Nanobody design against a bacterial DUF3572 family protein

The surface this nanobody covers on its target, a bacterial DUF3572 family protein, is mostly helical. It offers a patch of leucine, valine, threonine and proline side chains, with positively charged arginine at the edge. All structures and effects on binding here are computed rather than measured, so they may be mistaken.

Target sequence: MMKKSPPISTDTARDIAISALTFLTVDEARLSRFLDVTGWTPATLVSPESRETILITALDHLMGAEDLLLTFAAAHGLDPEDVALAHRAVQGIGGFAGDTGG

Starting nanobody: EVQLVESGGGLVQAGDSLRLSCTASGRTSGILSTAWFRQAPGKEREFVSVIYRNLGVTDYADSVRGRFSISADSAKNTVYLQMNSLKPEDTAVYYCAVSRLFGIDLYRRPEGYDHWGQGTQVTVSS

The predicted pose of the binder on its target:
């Protein structure tokens, strides 16, 4: 029972994180809430320099807001645990290297 | 399925202005970004401009910055490219493209876009 499955792949985790960022930005109310909480600007969201940090931040935001997490997961055919796995993977916990440039 | 129709192309003289339109129909919800690319004969598609409507962010290729302006009319599902001070080197087929995914690294590259229009010819004579 304690057999550890490998974490999701870094590609899958990045795809989930990109979907999370898209989910937060296509809706005006979700975008406003995200920017207010994080202090980020719209220009920062598209900057290559912020790339890895913004993916982590998008998943952080979902994990801290149950309403958003459940809505996102349902809309994308995911369990909330899948989102949590992606969150850990983008932070480098599951072997996701190089996430320090942010 | 979303469908994109470009219009407004034509033959103009160097120094003239032209406005292109990209009208989206069908499944238009969830479009995050709209971009213009252009392709001259024998060349690869080249980034021209992008707009992220909800973010209020725009960007331009260096070759057109200060001459071209991108804007959106959300009520009409239309994105415009205003092209001023046209030069013969602006001659190309102009394509609009949209993405529903946040393409952090890819918005200047054709691979960042899911759907494309059929293109409109712009010809600038000297």
């Amino acid at each position: 029972m304690m057999k550890k499955s490998p974490p999701i792949s870094t590609d899958t985790a990045r795809d989930i994180a990109i979907s999370a960022l898209t989910f937060l930005t296509v809706d005006e109310a979700r975008l406003s809430r995200f920017l207010d909480v994080t202090g980020w600007t719209p220009a920062t969201l598209v900057s290559p320099e912020s790339r890895e940090t913004i993916l982590i931040t998008a998943l952080d935001h979902l994990m801290g807001a149950e309403d958003l997490l459940l809505t996102f997961a349902a809309a994308h055919g995911l369990d909330p645990e899948d989102v949590a796995l992606a969150h850990r993977a983008v932070q480098g916990i599951g072997g996701f290297a190089g996430d320090t440039g942010g | 399925e979303v469908q994109l129709v470009e219009s407004g192309g034509g033959l103009v003289q160097a120094g003239d202005s032209l406005r292109l339109s990209c009208t989206a129909s069908g499944r238009t919800s969830g479009i995050l970004s709209t971009a213009w690319f252009r392709q001259a004969p024998g060349k690869e598609r080249e980034f021209v401009s992008v707009i992220y409507r909800n973010l209020g962010v725009t960007d331009y290729a260096d070759s057109v910055r200060g001459r071209f302006s991108i804007s959106a009319d959300s009520a009409k599902n239309t994105v415009y490219l205003q092209m001023n001070s046209l030069k013969p080197e602006d001659t190309a087929v102009y394509y609009c493209a949209v993405s529903r995914l946040f393409g952090i690294d890819l918005y200047r590259r054709p691979e960042g876009y899911d759907h494309w229009g059929q293109g409109t010819q712009v010809t600038v004579s000297s």

Numbering runs sequentially along each chain and follows no antibody scheme. At the start, the binder's Leu32 in CDR1 rests on the target's Thr25 and Val26. CDR2 contributes Tyr52, Asn54, Leu55 and Val57, while CDR3 contributes Phe102, Ile104 and Asp105. Every change is made in the binder, and each variant is compared with the parent, meaning the best design up to that point.

1. Changing Asn54 to Asp and Leu101 to Met is strongly disfavored by the calculation. The variant has no reliable docked position. In the parent, Asn54 hydrogen bonds to the backbone of the target's Thr25 and Val26, whereas Leu101 only grazes target Ile18, Ser19 and Thr22. Asparagine can donate hydrogen bonds to backbone carbonyls and charged aspartate cannot, which makes position 54 the likelier cause, though the changes are not separated.

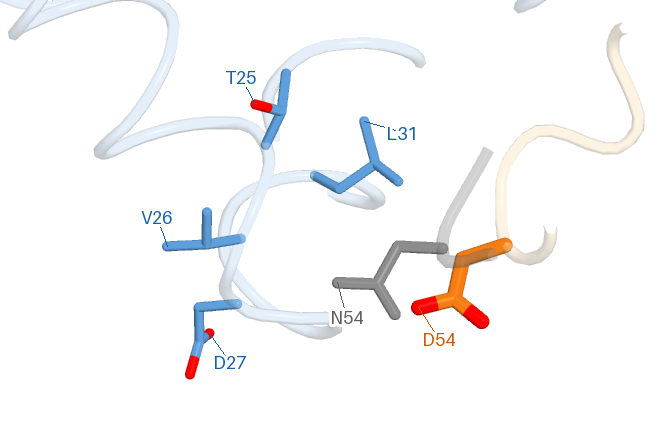
Asn54 to Asp near target Thr25, Val26, Asp27 and Leu31, with the old side chain gray, the new one orange and target residues blue. The close-ups each come from a single predicted structure, whose polar contacts are dashed; the text follows the consensus of the predictions, so the two can differ.

2. Asn54 to Asp with Leu55 to Gln, both in CDR2, is also heavily disfavored. Again the model cannot place the binder with confidence. The parent's Leu55 lies against the target's Thr25 and Leu31, so this pair puts a polar amide on a largely nonpolar spot while removing the neighboring hydrogen bond donor. Either change could be enough.

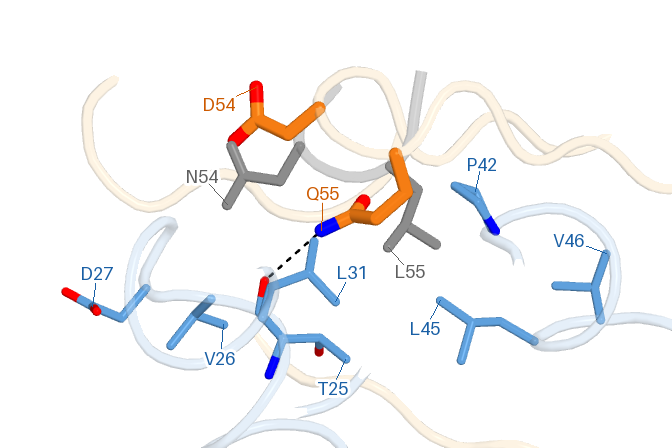
Leu55 to Gln and Asn54 to Asp, with target Thr25, Val26, Leu31 and Leu45.

3. With Leu32 to Arg and Tyr52 to Trp, the calculation strongly disfavors the variant. No dependable binding arrangement emerges. Leu32 of the parent covers the target's Thr25 and Val26, and Tyr52 leans on target Val46. A long, charged arginine may suit the first site poorly, or tryptophan may crowd the second; this pair alone cannot tell us.

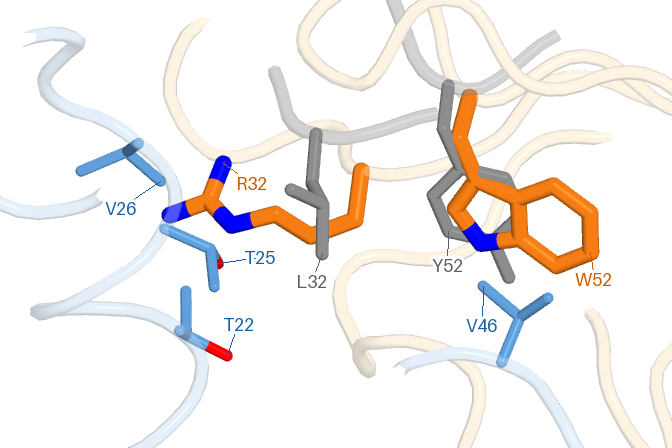
Leu32 to Arg and Tyr52 to Trp beside target Thr22, Thr25, Val26 and Val46.

4. Leu32 to Ile together with Tyr52 to Trp is strongly favored by the calculation, and both are carried forward. Ile32 still meets the target's Thr25 and Val26, and Trp52 still meets Val46. With the partners unchanged, a snugger nonpolar fit is only a guess, and neither change can claim the gain alone. Since tryptophan is accommodated here, Arg32 looks like the problem in variant 3.

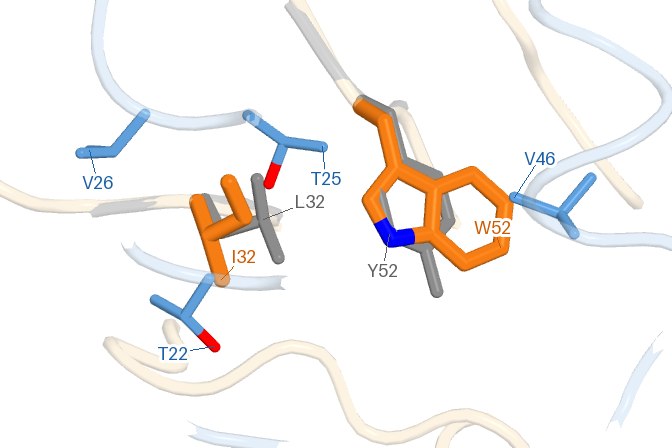
Leu32 to Ile and Tyr52 to Trp beside target Thr22, Thr25, Val26 and Val46.

5. The calculation disfavors Leu55 to Ile. In the new parent, Leu55 contacts the target's Thr25, Leu31 and Leu45. Isoleucine keeps Thr25 and Leu45 but trades Leu31 for Pro42, and the binder's Asn54 loses its hydrogen bond to the Thr25 backbone. The two side chains are equal in size, so branching closer to the backbone probably alters the fit and disturbs the neighbor.

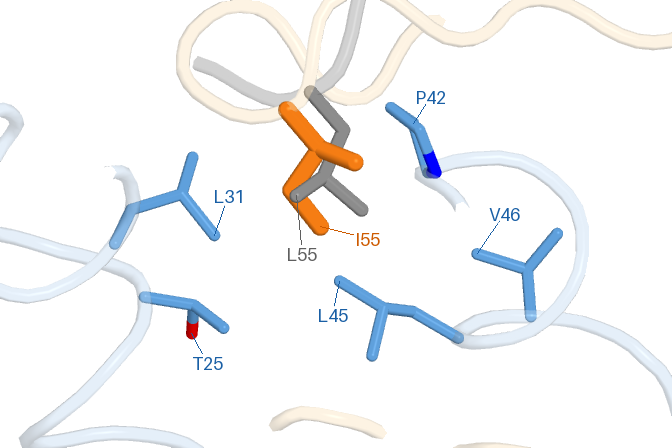
Leu55 to Ile among target Thr25, Leu31, Pro42 and Leu45.

6. Leu55 to Asp is disfavored by a wide margin. The modelled complex becomes too uncertain to read new contacts from. Leucine had been sitting on the target's Thr25, Leu31 and Leu45, where a carboxylate would have to shed water with no positive partner to compensate. As a single change, this points directly to a need for nonpolar character at position 55.

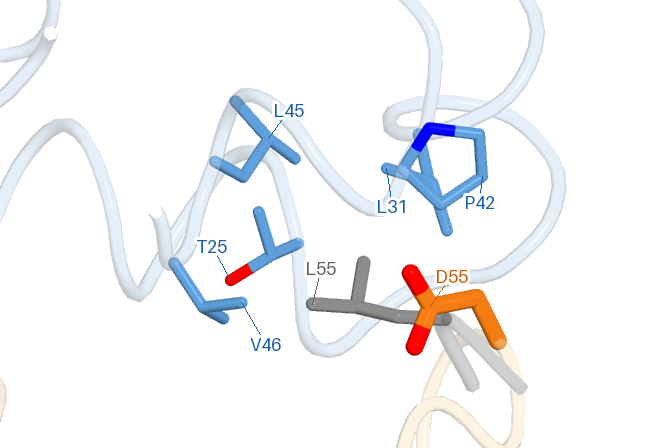
Leu55 to Asp, superimposed on the parent's pose, with target Thr25, Leu31, Pro42 and Leu45.

7. In CDR3, Phe102 to His plus Tyr107 to Trp comes out strongly disfavored. Phe102 spans the target's Leu21, Thr22, Thr25, Leu45 and Val46, and its backbone hydrogen bonds to Thr22. Histidine keeps most of this and adds a hydrogen bond to the Leu45 backbone. Trp107 settles against target Val46 and Pro48, where tyrosine only brushed Val46, while the binder's Ile32 loses Thr25. The added contacts do not explain the result. Burying a more polar ring may be costly, but Trp107 could share the blame.

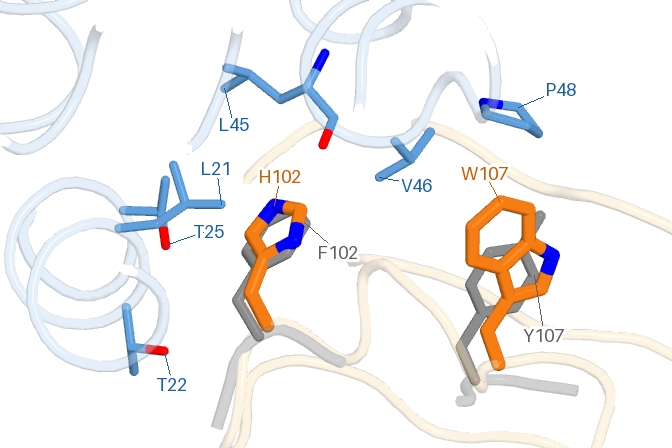
Phe102 to His and Tyr107 to Trp, with target Leu21, Thr25, Leu45, Val46 and Pro48.

8. Phe102 to Leu and Ile104 to Leu leave the calculation about where it was, so the parent stays. Leu102 retains the target's Leu21, Thr22 and Thr25 and the backbone hydrogen bond, but no longer reaches Leu45 or Val46. Position 104 moves from target Leu21, Arg51 and Leu55 over to Ile18. Staying nonpolar may be what makes this tolerable, although one change could be offsetting the other.

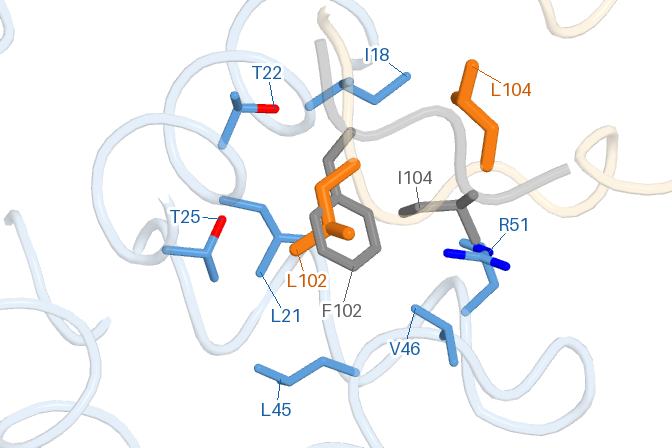
Phe102 to Leu and Ile104 to Leu, with target Ile18, Leu21, Thr22, Val46 and Arg51.

9. Pairing Leu101 to Asn with Asp105 to Glu is disfavored by the calculation. Glu105 preserves the salt bridges that aspartate makes with the target's Arg14 and Arg51, and position 101 remains at the fringe, near target Thr22. The binder's Ile32 also slides from Thr25 to Thr22. Nothing here clearly accounts for the loss, though glutamate's longer, more flexible chain may cost more to hold in place.

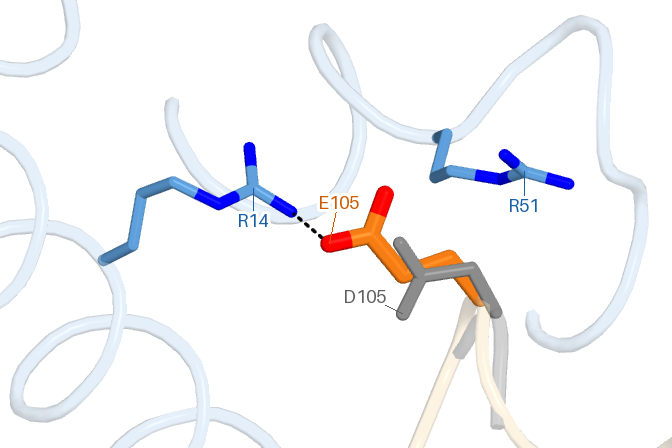
Asp105 to Glu facing target Arg14 and Arg51.

10. Arg100 to Leu is favored by the calculation and joins the parent. Both side chains make only glancing contact with the target's Thr22. Elsewhere, the binder's Ile32 shifts from target Thr25 to Thr22, and its Leu55 picks up Pro42. The benefit is presumably indirect, perhaps through how CDR3 sits. The Ile32 shift is an unconvincing explanation, since it also appears in variant 9.

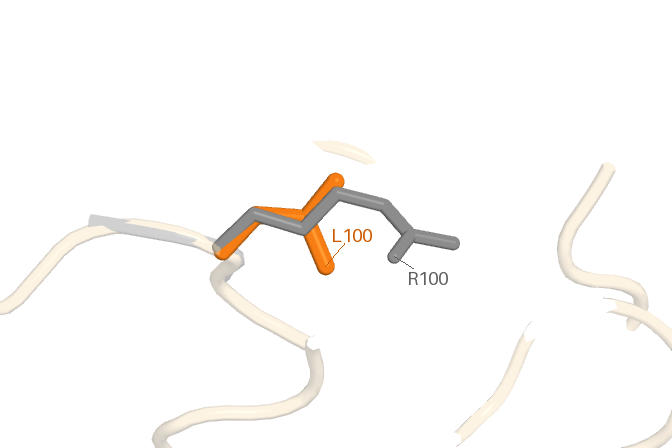
Arg100 to Leu, with no target residue close enough to be drawn.

11. The calculation is essentially indifferent to Leu101 to Arg, and leucine is kept. Either residue just skims the target's Thr22. Accepting so large a shift in chemistry suggests that this side chain faces mostly solvent. It also argues against reading variant 10 as a general dislike of positive charge in CDR3.

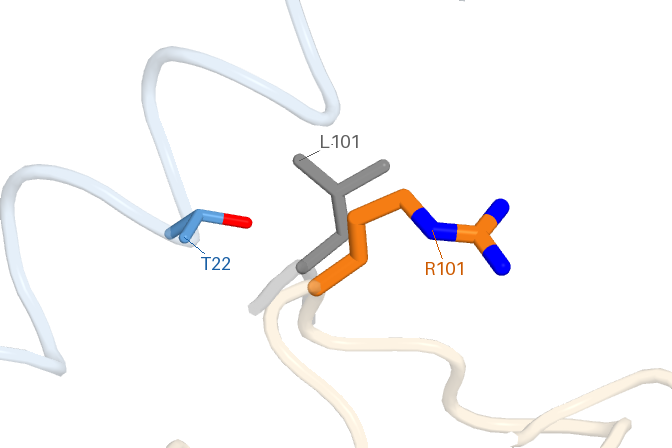
Leu101 to Arg near target Thr22.

12. Gly103 to Asp is favored by the calculation, and this variant becomes the parent. Glycine has no consistent contact with the target, whereas aspartate forms a salt bridge with target Arg14 and rests against Ile18. The likely reason is that an unused position now supplies a negative charge at the basic edge of the site, alongside the binder's Asp105.

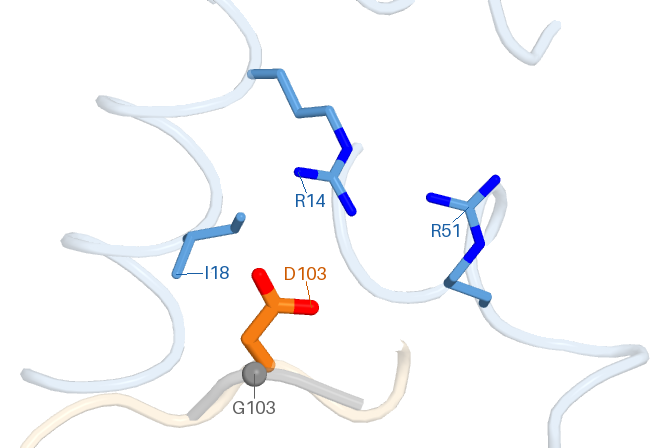
Gly103 to Asp beside target Arg14, Ile18 and Arg51.

13. Combining Ile31 to Val and Leu55 to Asn gives a strongly disfavored variant. It has no trustworthy placement on the target. The binder's Ile31 is only marginally in touch with target Val26, while its Leu55 now sits against target Leu31, Pro42 and Leu45. Given variant 6, a small polar residue at position 55 is the more plausible cause, although Val31 is not tested alone.

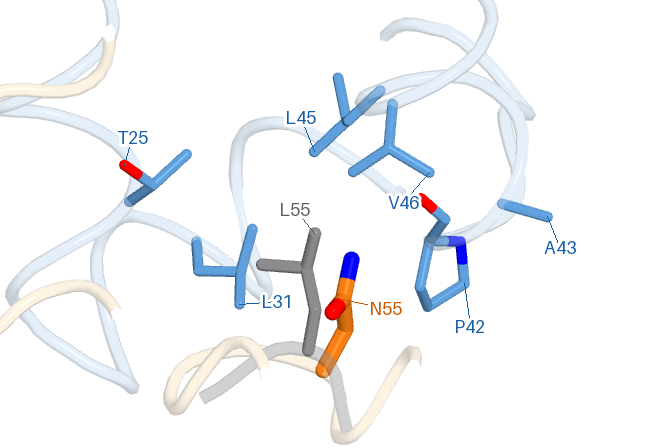
Leu55 to Asn, superimposed on the parent's pose, with target Thr25, Leu31, Pro42 and Leu45.

14. Ser29 to Lys in CDR1 is neither favored nor disfavored to any real degree, and serine remains. Both residues have only fleeting contact with the target's Val26. The lysine can probably keep its charge in water, gaining and disturbing little.

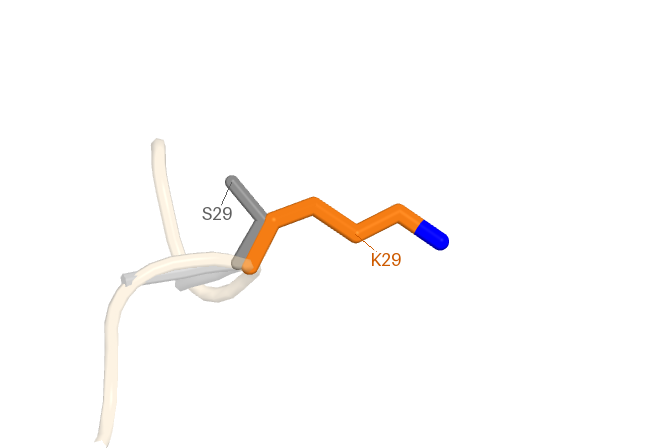
Ser29 to Lys, with no target residue near enough to appear.

15. The calculation strongly disfavors Phe102 to Asn. Asparagine keeps the target's Leu21 and Thr22 and the backbone hydrogen bond, but gives up packing against Thr25, Leu45 and Val46. A new hydrogen bond to Thr25, and a contact between the binder's Val57 and target Ala43, do not compensate. Leu102 also lost Leu45 and Val46 in variant 8 with little net effect, so polarity, more than reach, seems to be the trouble.

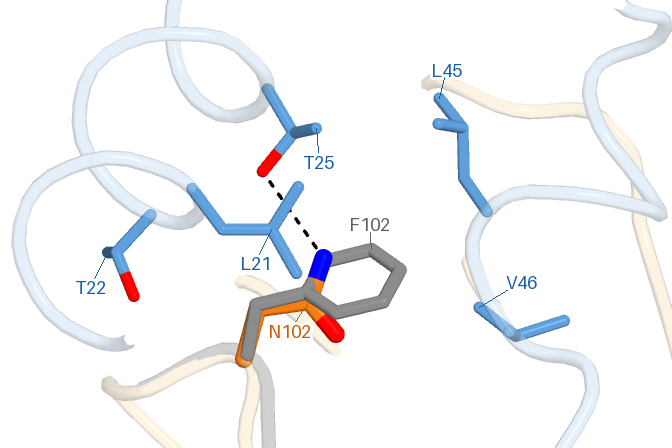
Phe102 to Asn among target Leu21, Thr22, Thr25, Leu45 and Val46.

16. Ile32 to Leu with Asn54 to Asp is heavily disfavored by the calculation. Leu32 touches the target's Thr22 and Val26 just as isoleucine does, and the binder's Leu101 moves onto Thr22. Asp54, however, loses the hydrogen bonds to the Thr25 and Val26 backbone and keeps no stable target contact. That fits the missing donor proposed in variant 1, and the target's nearby Asp27 and Glu28 may add repulsion. Undoing Ile32 could contribute too.

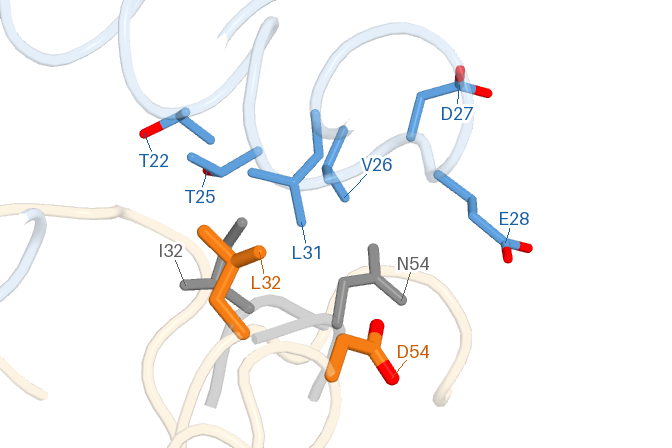
Ile32 to Leu and Asn54 to Asp, with target Thr22, Thr25, Val26, Asp27 and Glu28.

The best design overall is variant 12, carrying Leu32 to Ile, Tyr52 to Trp, Arg100 to Leu and Gly103 to Asp. It is strongly favored over the starting nanobody, and its interface is modelled with confidence.

Final nanobody: EVQLVESGGGLVQAGDSLRLSCTASGRTSGIISTAWFRQAPGKEREFVSVIWRNLGVTDYADSVRGRFSISADSAKNTVYLQMNSLKPEDTAVYYCAVSLLFDIDLYRRPEGYDHWGQGTQVTVSS

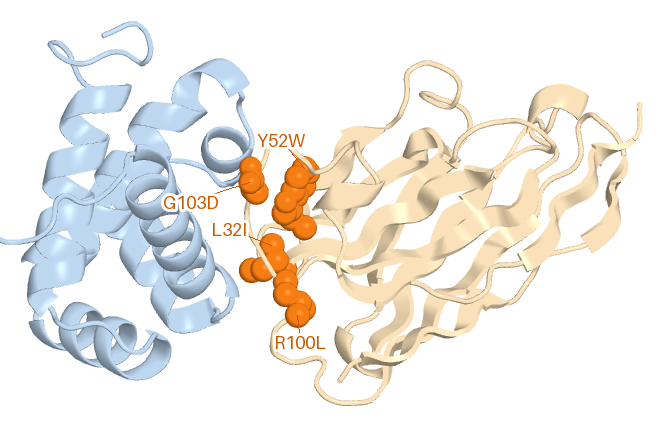
The whole final complex, with the target pale blue, the binder pale orange and the side chains that differ from the start as orange spheres.

For this target, the predictions favor a nonpolar center. That means Phe102 over the target's Leu21, Thr22, Thr25, Leu45 and Val46, and the binder's Leu55 against target Leu31, Pro42 and Leu45. Leucine is tolerated at 102, at least alongside Leu104, but at 55 even isoleucine falls short. Around them, the binder's Ile32 covers Thr22 and Val26, while Trp52, Val57 and Ile104 all meet Val46.

The predictions favor polar groups where they have a specific partner: Asn54 at the target's Thr25 and Val26 backbone, Asp103 at Arg14, and Asp105 at both Arg14 and Arg51. Leucine is preferred to arginine at binder position 100, for unclear reasons, while 29 and 101 accept a positive charge without benefit.

What to avoid, on these predictions, is a polar or charged side chain at 55, a polar one at 102 even if it adds a hydrogen bond, and probably arginine at 32. Aspartate at 54 also looks risky, since every variant carrying it is strongly disfavored, though it always comes with a second change.